The target is DNA polymerase subunit beta from Actinomycetes, possibly a single domain of it.

Target sequence: MTLDDVRLHREEIIALGHRFGVRNVRVFGSVARREATASSDLDLLIDVEPGHGYFDMAAFALAVEDLLGVFTQVATEGGLKLRIRDRVLTEAVPV

Starting antibody Fv, with VH and VL each numbered sequentially: VH: QVQLTESGPGLVAPSQSLSITCTVSGFSVSKYGVHWVRQPPGKGLEWLVVIAYDDVIFYNSALKSRLSISKDNSKSQVFLKMNSLQTDDTAMYYCARMLYIDYWGQGTTLTVSS VL: DIELTQSPATLSVTPGDSVSLSCRASQSVGEYLHWYQQKSHESPRLLIKYASTLDSGIPSRFSGSGSGTDFTLSINSVETEDFGMYFCQQTYLDTITFGGGTKLEIK

Predicted structure:
Amino acid sequence: MTLDDVRLHREEIIALGHRFGVRNVRVFGSVARREATASSDLDLLIDVEPGHGYFDMAAFALAVEDLLGVFTQVATEGGLKLRIRDRVLTEAVPV
Amino acid sequence: QVQLTESGPGLVAPSQSLSITCTVSGFSVSKYGVHWVRQPPGKGLEWLVVIAYDDVIFYNSALKSRLSISKDNSKSQVFLKMNSLQTDDTAMYYCARMLYIDYWGQGTTLTVSS
Amino acid sequence: DIELTQSPATLSVTPGDSVSLSCRASQSVGEYLHWYQQKSHESPRLLIKYASTLDSGIPSRFSGSGSGTDFTLSINSVETEDFGMYFCQQTYLDTITFGGGTKLEIK
């Protein structure tokens, strides 16, 4: 899964975000760095709207996985480990 | 092929503790969350607890004080412990995958009786 | 806790009938409602996720509708293999509950 492949589904991913209370969907990790292999996960950095929680994030991740056929993990800025937070925020690009 | 298999003691005396194990194959517990759900004989389903892929845990609030859950990623196992068993804890205990549960184990029967 | 109330408790029908099963939530759960079938002596099986999305391999005679507090599972032309228990489940606000179930039985 390449960054360009993910971006072909940009509108669908954003719509899934609105459905589950997720906004500001960004890509990070190997897909964002254009280093992804066939076995690479898709890593998304997101914001969660008020009144939404962990199960909304999980539902969004599963919906994107169903759409793209690639295991998808999501994180918030606060959920990132301190060690990697600055790198992730620097490399993250909008879907 | 995704499989979940429960193993437990079968029969336990009142006031004792339950320990049951869910062994999974066909997926990683480091990528998918696992639930415990029980069903008393002839009755409906009651959710107990979930451990998410990243070790975040959510409990049925009515049972939280008696439950603990853990996992061992290297053994592909999830462990449920329930304390202070009573006869109304008699049920089929299932482990299951994901929020909307796409795969269920076969279940293991727990009978709590003197 | 979000309480799910299923009705009717028992529904007796003849194969070929079309039926609707109700699940009502004590507060809005949005679309976070899922339906399961459980046949005698079997584990439950997922039928519908997120109110209306049919799970892979489920016959098209099953459909789901609703959002918020009122949800319906419909079976168009019941087959003999459809008899059993049906449960709804909500997964809203980091909580999970099941409804009490509806027994679909042969008349």
């Amino acid at each position: 899964m390449t960054l360009d492949d993910v971006r072909l589904h940009r509108e669908e991913i954003i719509a899934l975000g609105h459905r589950f209370g997720v906004r500001n969907v960004r890509v990070f990790g190997s897909v964002a760095r254009r280093e992804a292999t066939a076995s690479s996960d898709l890593d998304l950095l997101i914001d969660v709207e008020p009144g939404h929680g962990y199960f909304d994030m999980a539902a969004f991740a599963l919906a994107v996985e169903d759409l793209l056929g690639v295991f998808t993990q999501v994180a918030t800025e606060g959920g990132l480990k301190l060690r990697i937070r600055d790198r992730v925020l620097t490399e993250a690009v909008p879907v | 092929q995704v499989q979940l298999t429960e193993s437990g003691p079968g029969l336990v005396a009142p006031s004792q503790s339950l320990s049951i194990t869910c062994t999974v194959s066909g997926f990683s517990v480091s990528k998918y969350g696992v639930h415990w759900v029980r069903q008393p004989p002839g009755k409906g389903l009651e959710w107990l607890v979930v451990i998410a892929y990243d070790d975040v845990i959510f409990y049925n609030s009515a049972l939280k004080s008696r439950l603990s859950i853990s996992k061992d990623n290297s053994k592909s196992q999830v462990f449920l412990k329930m304390n202070s068993l009573q006869t109304d804890d008699t049920a089929m205990y299932y482990c299951a995958r994901m929020l909307y549960i796409d795969y269920w184990g076969q279940g293991t029967t727990l009978t709590v009786s003197s | 806790d979000i309480e799910l109330t299923q009705s009717p408790a028992t529904l007796s029908v003849t194969p070929g009938d079309s039926v609707s099963l109700s699940c009502r939530a004590s507060q809005s759960v949005g679309e976070y409602l899922h339906w399961y079938q459980q046949k005698s002596h079997e584990s439950p099986r997922l039928l519908i996720k997120y109110a209306s999305t049919l799970d892979s391999g489920i016959p098209s005679r099953f459909s789901g509708s609703g959002s918020g507090t009122d949800f319906t599972l419909s079976i168009n032309s019941v087959e003999t293999e459809d008899f059993g228990m049906y449960f709804c489940q909500q997964t809203y606000l980091d909580t999970i509950t099941f409804g009490g179930g509806t027994k679909l039985e042969i008349k």

All structures and binding effects described here are computed predictions, and none has been measured.

## Mutant 1

VH Tyr100 in CDR-H3 rests against target Leu62, and VL Thr53 in CDR-L2 grazes target Arg19. How does the starting design respond to VH Tyr100Trp with VL Thr53Gln?

Result: The pair is predicted to be tolerated, with no clear gain, so the parent sequence stays. Trp100 reaches target Ala59 as well as Leu62, while Gln53 remains marginal. Extra aromatic surface here seems to offer little.

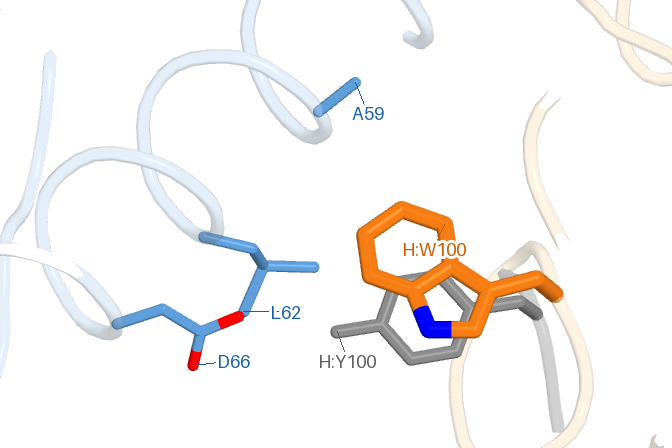
VH Tyr100Trp near target Ala59, Leu62 and Asp66, with the old side chain gray, the new one orange and target residues blue. Each close-up shows one of several predicted models, with close polar atoms joined by dashes; a bond that most other predictions lack is treated as absent in the text.

## Mutant 2

VL Tyr32 in CDR-L1 lies against target Phe20 and hydrogen-bonds to target Asp56. VL Ile96 in CDR-L3 touches target Phe55. What follows from VL Tyr32Asn plus VL Ile96Val?

Result: This mutant ranks far worse, and its placement on the target is uncertain. Asparagine lacks tyrosine's ring and reach, a plausible cause, though the two mutations are not separated here.

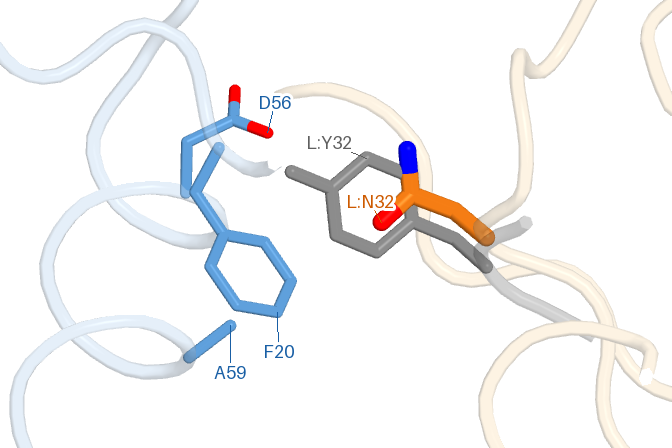
VL Tyr32Asn with target Phe20, Asp56 and Ala59.

## Mutant 3

VL Thr91 in CDR-L3 only brushes target Phe55. What is the effect of VL Thr91Asn?

Result: Predicted affinity decreases sharply, and no reliable binding geometry emerges. So faint a contact does not explain this. Threonine may support the loop's shape, or a polar amide may sit poorly beside the target's ring.

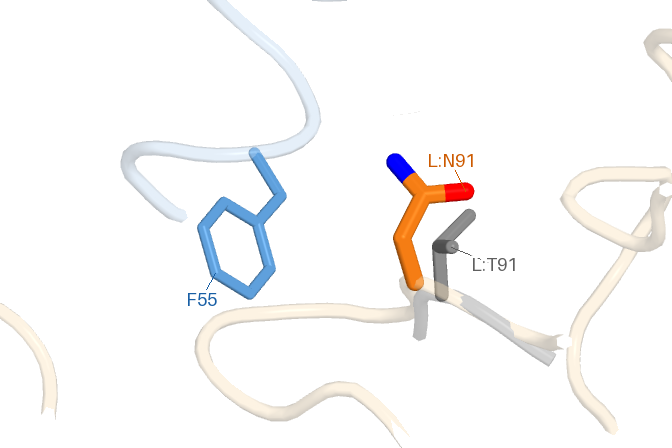
VL Thr91Asn beside target Phe55.

## Mutant 4

VH Phe58 in CDR-H2 packs against target Tyr54 and Phe55, while VL Tyr32 engages target Phe20 and Asp56. How does VH Phe58Arg with VL Tyr32Trp fare?

Result: The combination is predicted to be severely damaging, leaving no dependable model of the complex. Arginine brings charge to an aromatic cluster, and tryptophan replaces a hydroxyl with bulk. Either could be responsible.

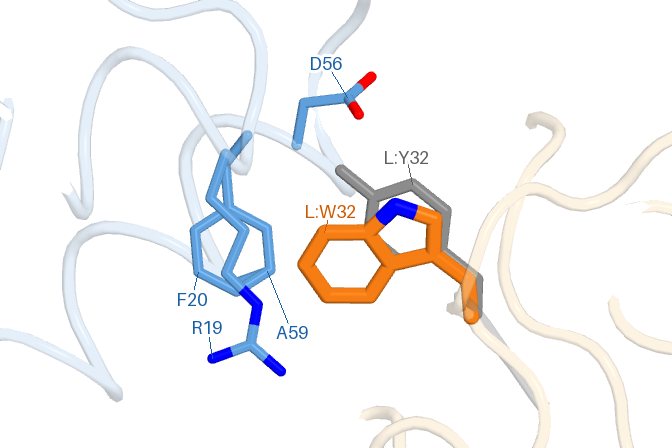
VL Tyr32Trp laid onto the parent's pose, with target Arg19, Phe20, Asp56 and Ala59.

## Mutant 5

VH Asp54 in CDR-H2 sits against target Tyr54 and hydrogen-bonds to it. What does VH Asp54Tyr do?

Result: It is predicted to destabilize the complex greatly, and the antibody has no convincing position on the target. A short carboxylate is a good partner for a tyrosine hydroxyl, and a large ring probably cannot reproduce that geometry.

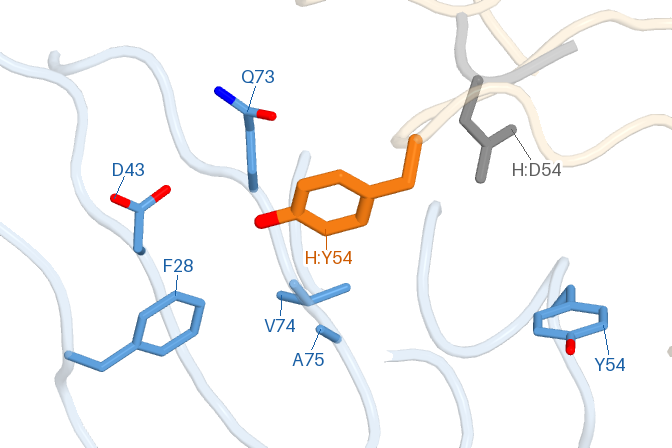
VH Asp54Tyr with target Phe28, Asp43, Tyr54, Gln73, Val74 and Ala75.

## Mutant 6

VL Gly30 in CDR-L1 makes no lasting contact with the target, and VL Ile96 touches target Phe55. Where does VL Gly30Arg with VL Ile96Val rank?

Result: It ranks better and becomes the parent sequence. Arg30 hydrogen-bonds to the backbone of target Arg19 and to target His52, while Val96 keeps the contact with Phe55. The long arginine's new bonds are the likelier source of the gain, although neither mutation is tested alone. Valine's presence here also suggests that VL Tyr32Asn was the problem in mutant 2.

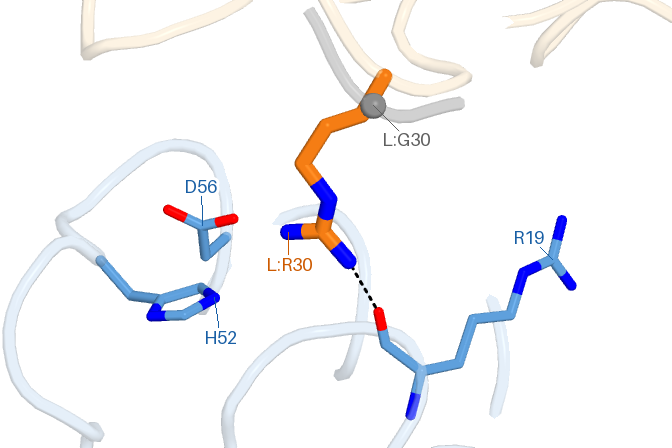
VL Gly30Arg with target Arg19, His52 and Asp56.

## Mutant 7

VL Arg30 now bonds to the target's Arg19 backbone and His52, while VL Leu93 in CDR-L3 skims target Gly51. What happens with VL Arg30Asn and VL Leu93Val?

Result: Predicted affinity decreases, so the parent sequence is kept. Asn30 makes no steady contact, and Val93 still skims Gly51. Packing is also lost between VL Glu31 and target Arg19, and between VL Asp94 and target Phe55. Asparagine is probably too short to bridge the gap, though Val93 may contribute.

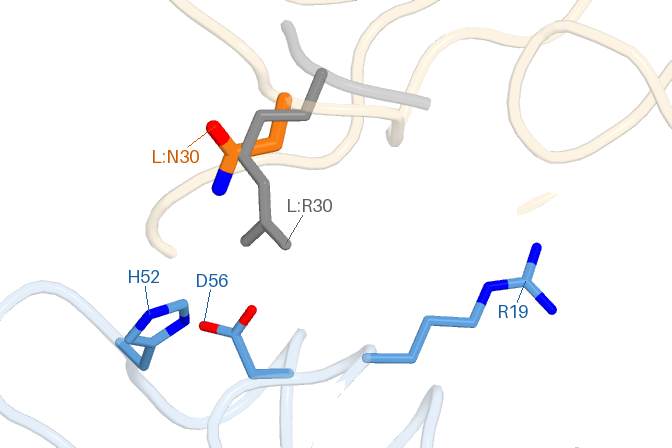
VL Arg30Asn with target Arg19, His52 and Asp56.

## Mutant 8

In the parent sequence, VL Tyr32 packs against target Phe20 and Asp56 and hydrogen-bonds to the latter. How does VL Tyr32Phe compare?

Result: It ranks far worse, with no trustworthy bound arrangement. Only the hydroxyl is removed, which points to its bond with Asp56 as important. Asparagine and tryptophan, tried earlier, also lack that group.

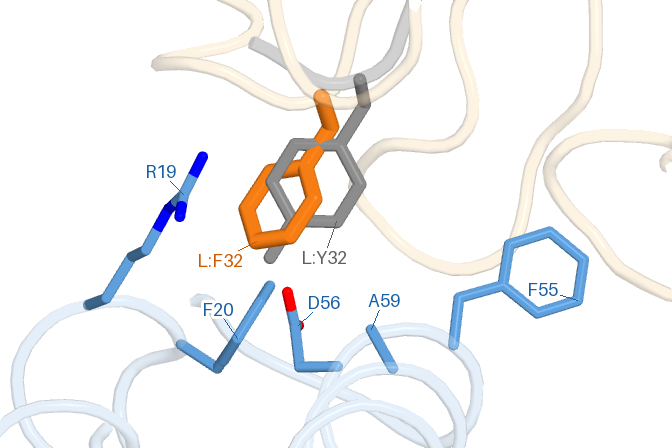
VL Tyr32Phe with target Arg19, Phe20, Phe55, Asp56 and Ala59.

## Mutant 9

VH Leu99 in CDR-H3 touches target Phe55. VL Asp94 in CDR-L3 lies along target Gly53, Tyr54 and Phe55, hydrogen-bonding to the backbone of the last two. What comes of VH Leu99Phe with VL Asp94Tyr?

Result: A large destabilization of the complex is predicted, and its geometry is unresolved. Aspartate suits the backbone NH groups often exposed at the start of a helix, a role tyrosine is unlikely to fill. Phe99 might also crowd Phe55, so the cause remains open.

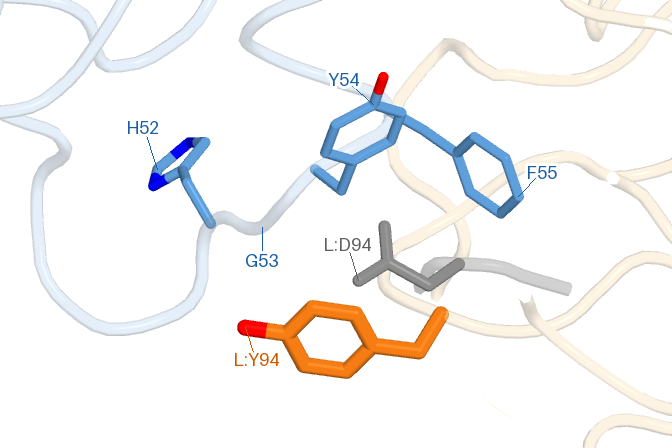
VL Asp94Tyr with target His52, Gly53, Tyr54 and Phe55.

## Mutant 10

VH Lys31 in CDR-H1 forms a salt bridge with target Asp41 and leans on target Phe71. VH Phe58 meets target Tyr54 and Phe55. What is the effect of VH Lys31Arg with VH Phe58Tyr?

Result: Although conservative, the pair is predicted to be highly damaging, and it yields no credible docking. The broader arginine tip or the added hydroxyl may fit poorly, but the contacts do not settle which.

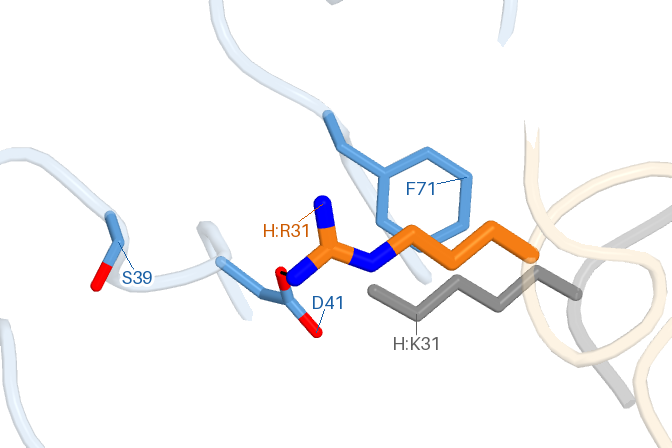
VH Lys31Arg with target Ser39, Asp41 and Phe71.

## Mutant 11

VH Phe58 still contacts target Tyr54 and Phe55, and VL Tyr32 target Phe20 and Asp56. How does VH Phe58Val with VL Tyr32Trp fare?

Result: Predicted affinity decreases steeply, and the binding mode is again uncertain. Losing the Tyr32 hydroxyl could be enough, given mutant 8. Valine also offers less surface than phenylalanine, but its own cost is unknown.

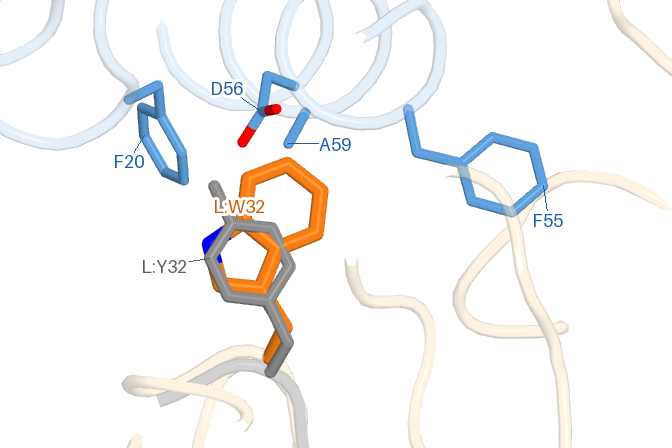
VL Tyr32Trp with target Phe20, Phe55, Asp56 and Ala59.

## Mutant 12

VH Tyr100 continues to rest on target Leu62. What does VH Tyr100Thr do?

Result: This mutant ranks far better and is the new parent sequence. Thr100 hardly reaches Leu62, so the contacts do not account for the gain. Since the mutant carrying tryptophan was level with its tyrosine parent, either large ring may hinder CDR-H3 from settling against the target.

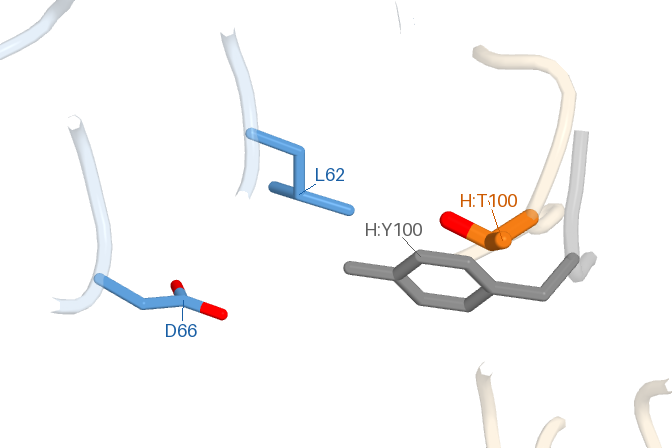
VH Tyr100Thr near target Leu62 and Asp66.

## Mutant 13

VH Gly33 in CDR-H1 has no stable target contact, and VH Tyr53 in CDR-H2 hydrogen-bonds to the backbone of target Val74. What follows from VH Gly33Met with VH Tyr53Trp?

Result: The pair is predicted to be advantageous, and both mutations join the parent sequence. Met33 packs against target Phe55, Trp53 trades the hydrogen bond for contact with target Tyr54 and Ala58, and VH Val50 now meets Phe55 too. Fuller burial of this hydrophobic patch probably explains the gain, which cannot be assigned to either mutation alone.

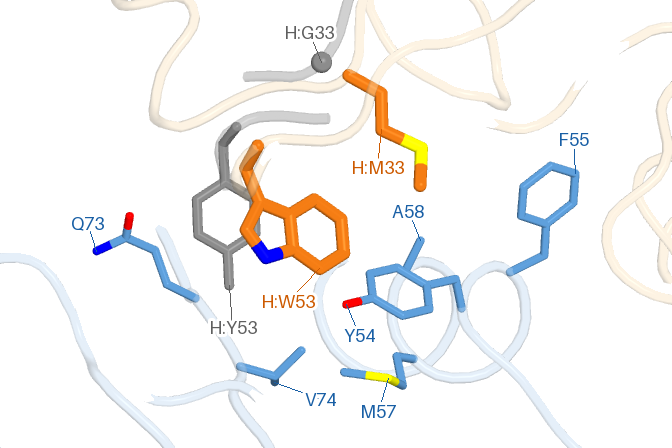
VH Tyr53Trp and Gly33Met with target Tyr54, Phe55, Met57, Ala58, Gln73 and Val74.

## Mutant 14

VH Asp54 touches and hydrogen-bonds to target Tyr54, and VL Arg30 bonds to the backbone of target Arg19. Where does VH Asp54Glu with VL Arg30Gly rank?

Result: It ranks far worse. Glu54 leaves Tyr54 and merely grazes target Gly79, while Gly30 holds no contact. New packing of VH Met33 on target Ala58 and VL Tyr50 on target Phe20 does not compensate. Both mutations may matter: glutamate, like tyrosine before it, seems too long for VH position 54, and glycine gives up arginine's reach.

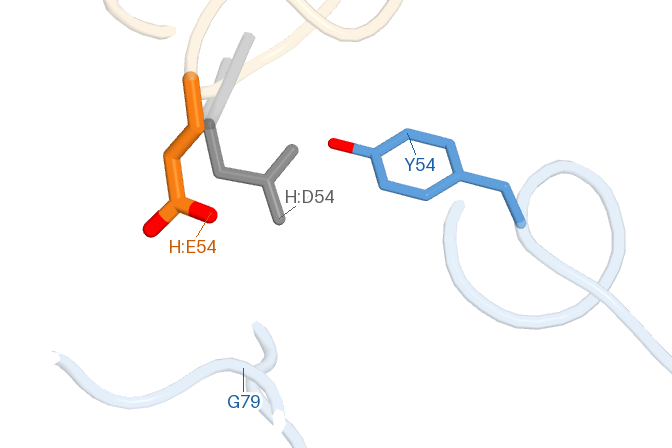
VH Asp54Glu with target Tyr54 and Gly79.

## Mutant 15

VL Leu93 makes only glancing contact with target Gly51. How does VL Leu93Arg compare?

Result: The mutation is predicted to be tolerated, ranking about level, and is not carried forward. Arg93 has no persistent target contact, which suggests that this position lies at the rim of the interface.

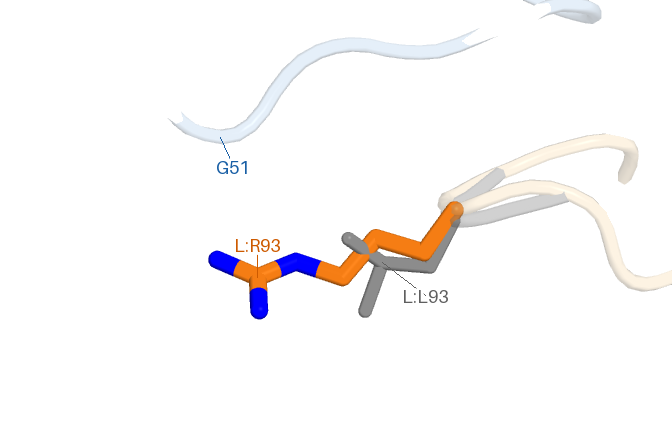
VL Leu93Arg near target Gly51.

## The final design

Mutant 13 is the best overall and ranks far better than the start, with a confidently predicted interface. It carries VH Gly33Met, Tyr53Trp and Tyr100Thr, and VL Gly30Arg and Ile96Val.

Final sequences: VH: QVQLTESGPGLVAPSQSLSITCTVSGFSVSKYMVHWVRQPPGKGLEWLVVIAWDDVIFYNSALKSRLSISKDNSKSQVFLKMNSLQTDDTAMYYCARMLTIDYWGQGTTLTVSS VL: DIELTQSPATLSVTPGDSVSLSCRASQSVREYLHWYQQKSHESPRLLIKYASTLDSGIPSRFSGSGSGTDFTLSINSVETEDFGMYFCQQTYLDTVTFGGGTKLEIK

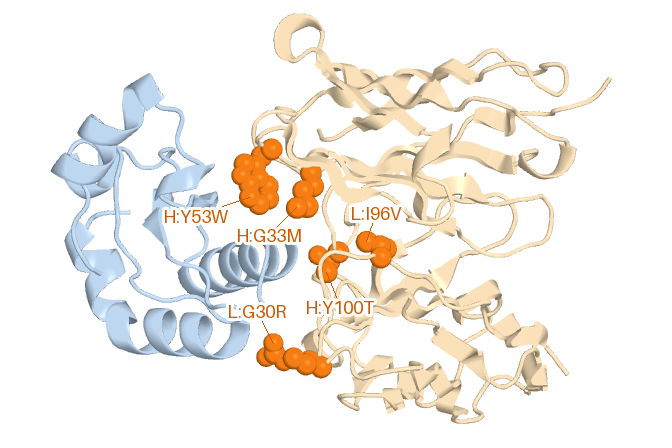
The whole final complex, with the target pale blue, the binder pale orange and side chains that differ from the start as orange spheres.

## What the predictions favor

The predictions favor hydrophobic cover for target Tyr54 and Phe55, supplied by VH Met33, Val50, Ala52, Trp53, Val56, Phe58 and Leu99 and by VL Val96. VH Met98 covers target Leu62, and the neighboring VH position 100 does better with a small threonine than with a large ring.

Around this core, they favor polar side chains of the right length. VL Tyr32 offers its hydroxyl to target Asp56, VH Asp54 pairs with target Tyr54, VL Asp94 binds the target backbone at Tyr54 and Phe55, and VL Arg30 reaches the backbone of target Arg19. The modelled salt bridges join VH Lys31, VL Glu31 and VL Lys49 to target Asp41, Arg19 and Asp66, respectively.

Avoid removing the VL Tyr32 hydroxyl, enlarging VH Asp54 or placing asparagine at VL position 91. Shortening VL Arg30 or replacing VH Lys31, VH Phe58, VH Leu99 or VL Asp94 also looks risky, although those mutations were tried only in pairs. VL positions 53 and 93 appear more permissive.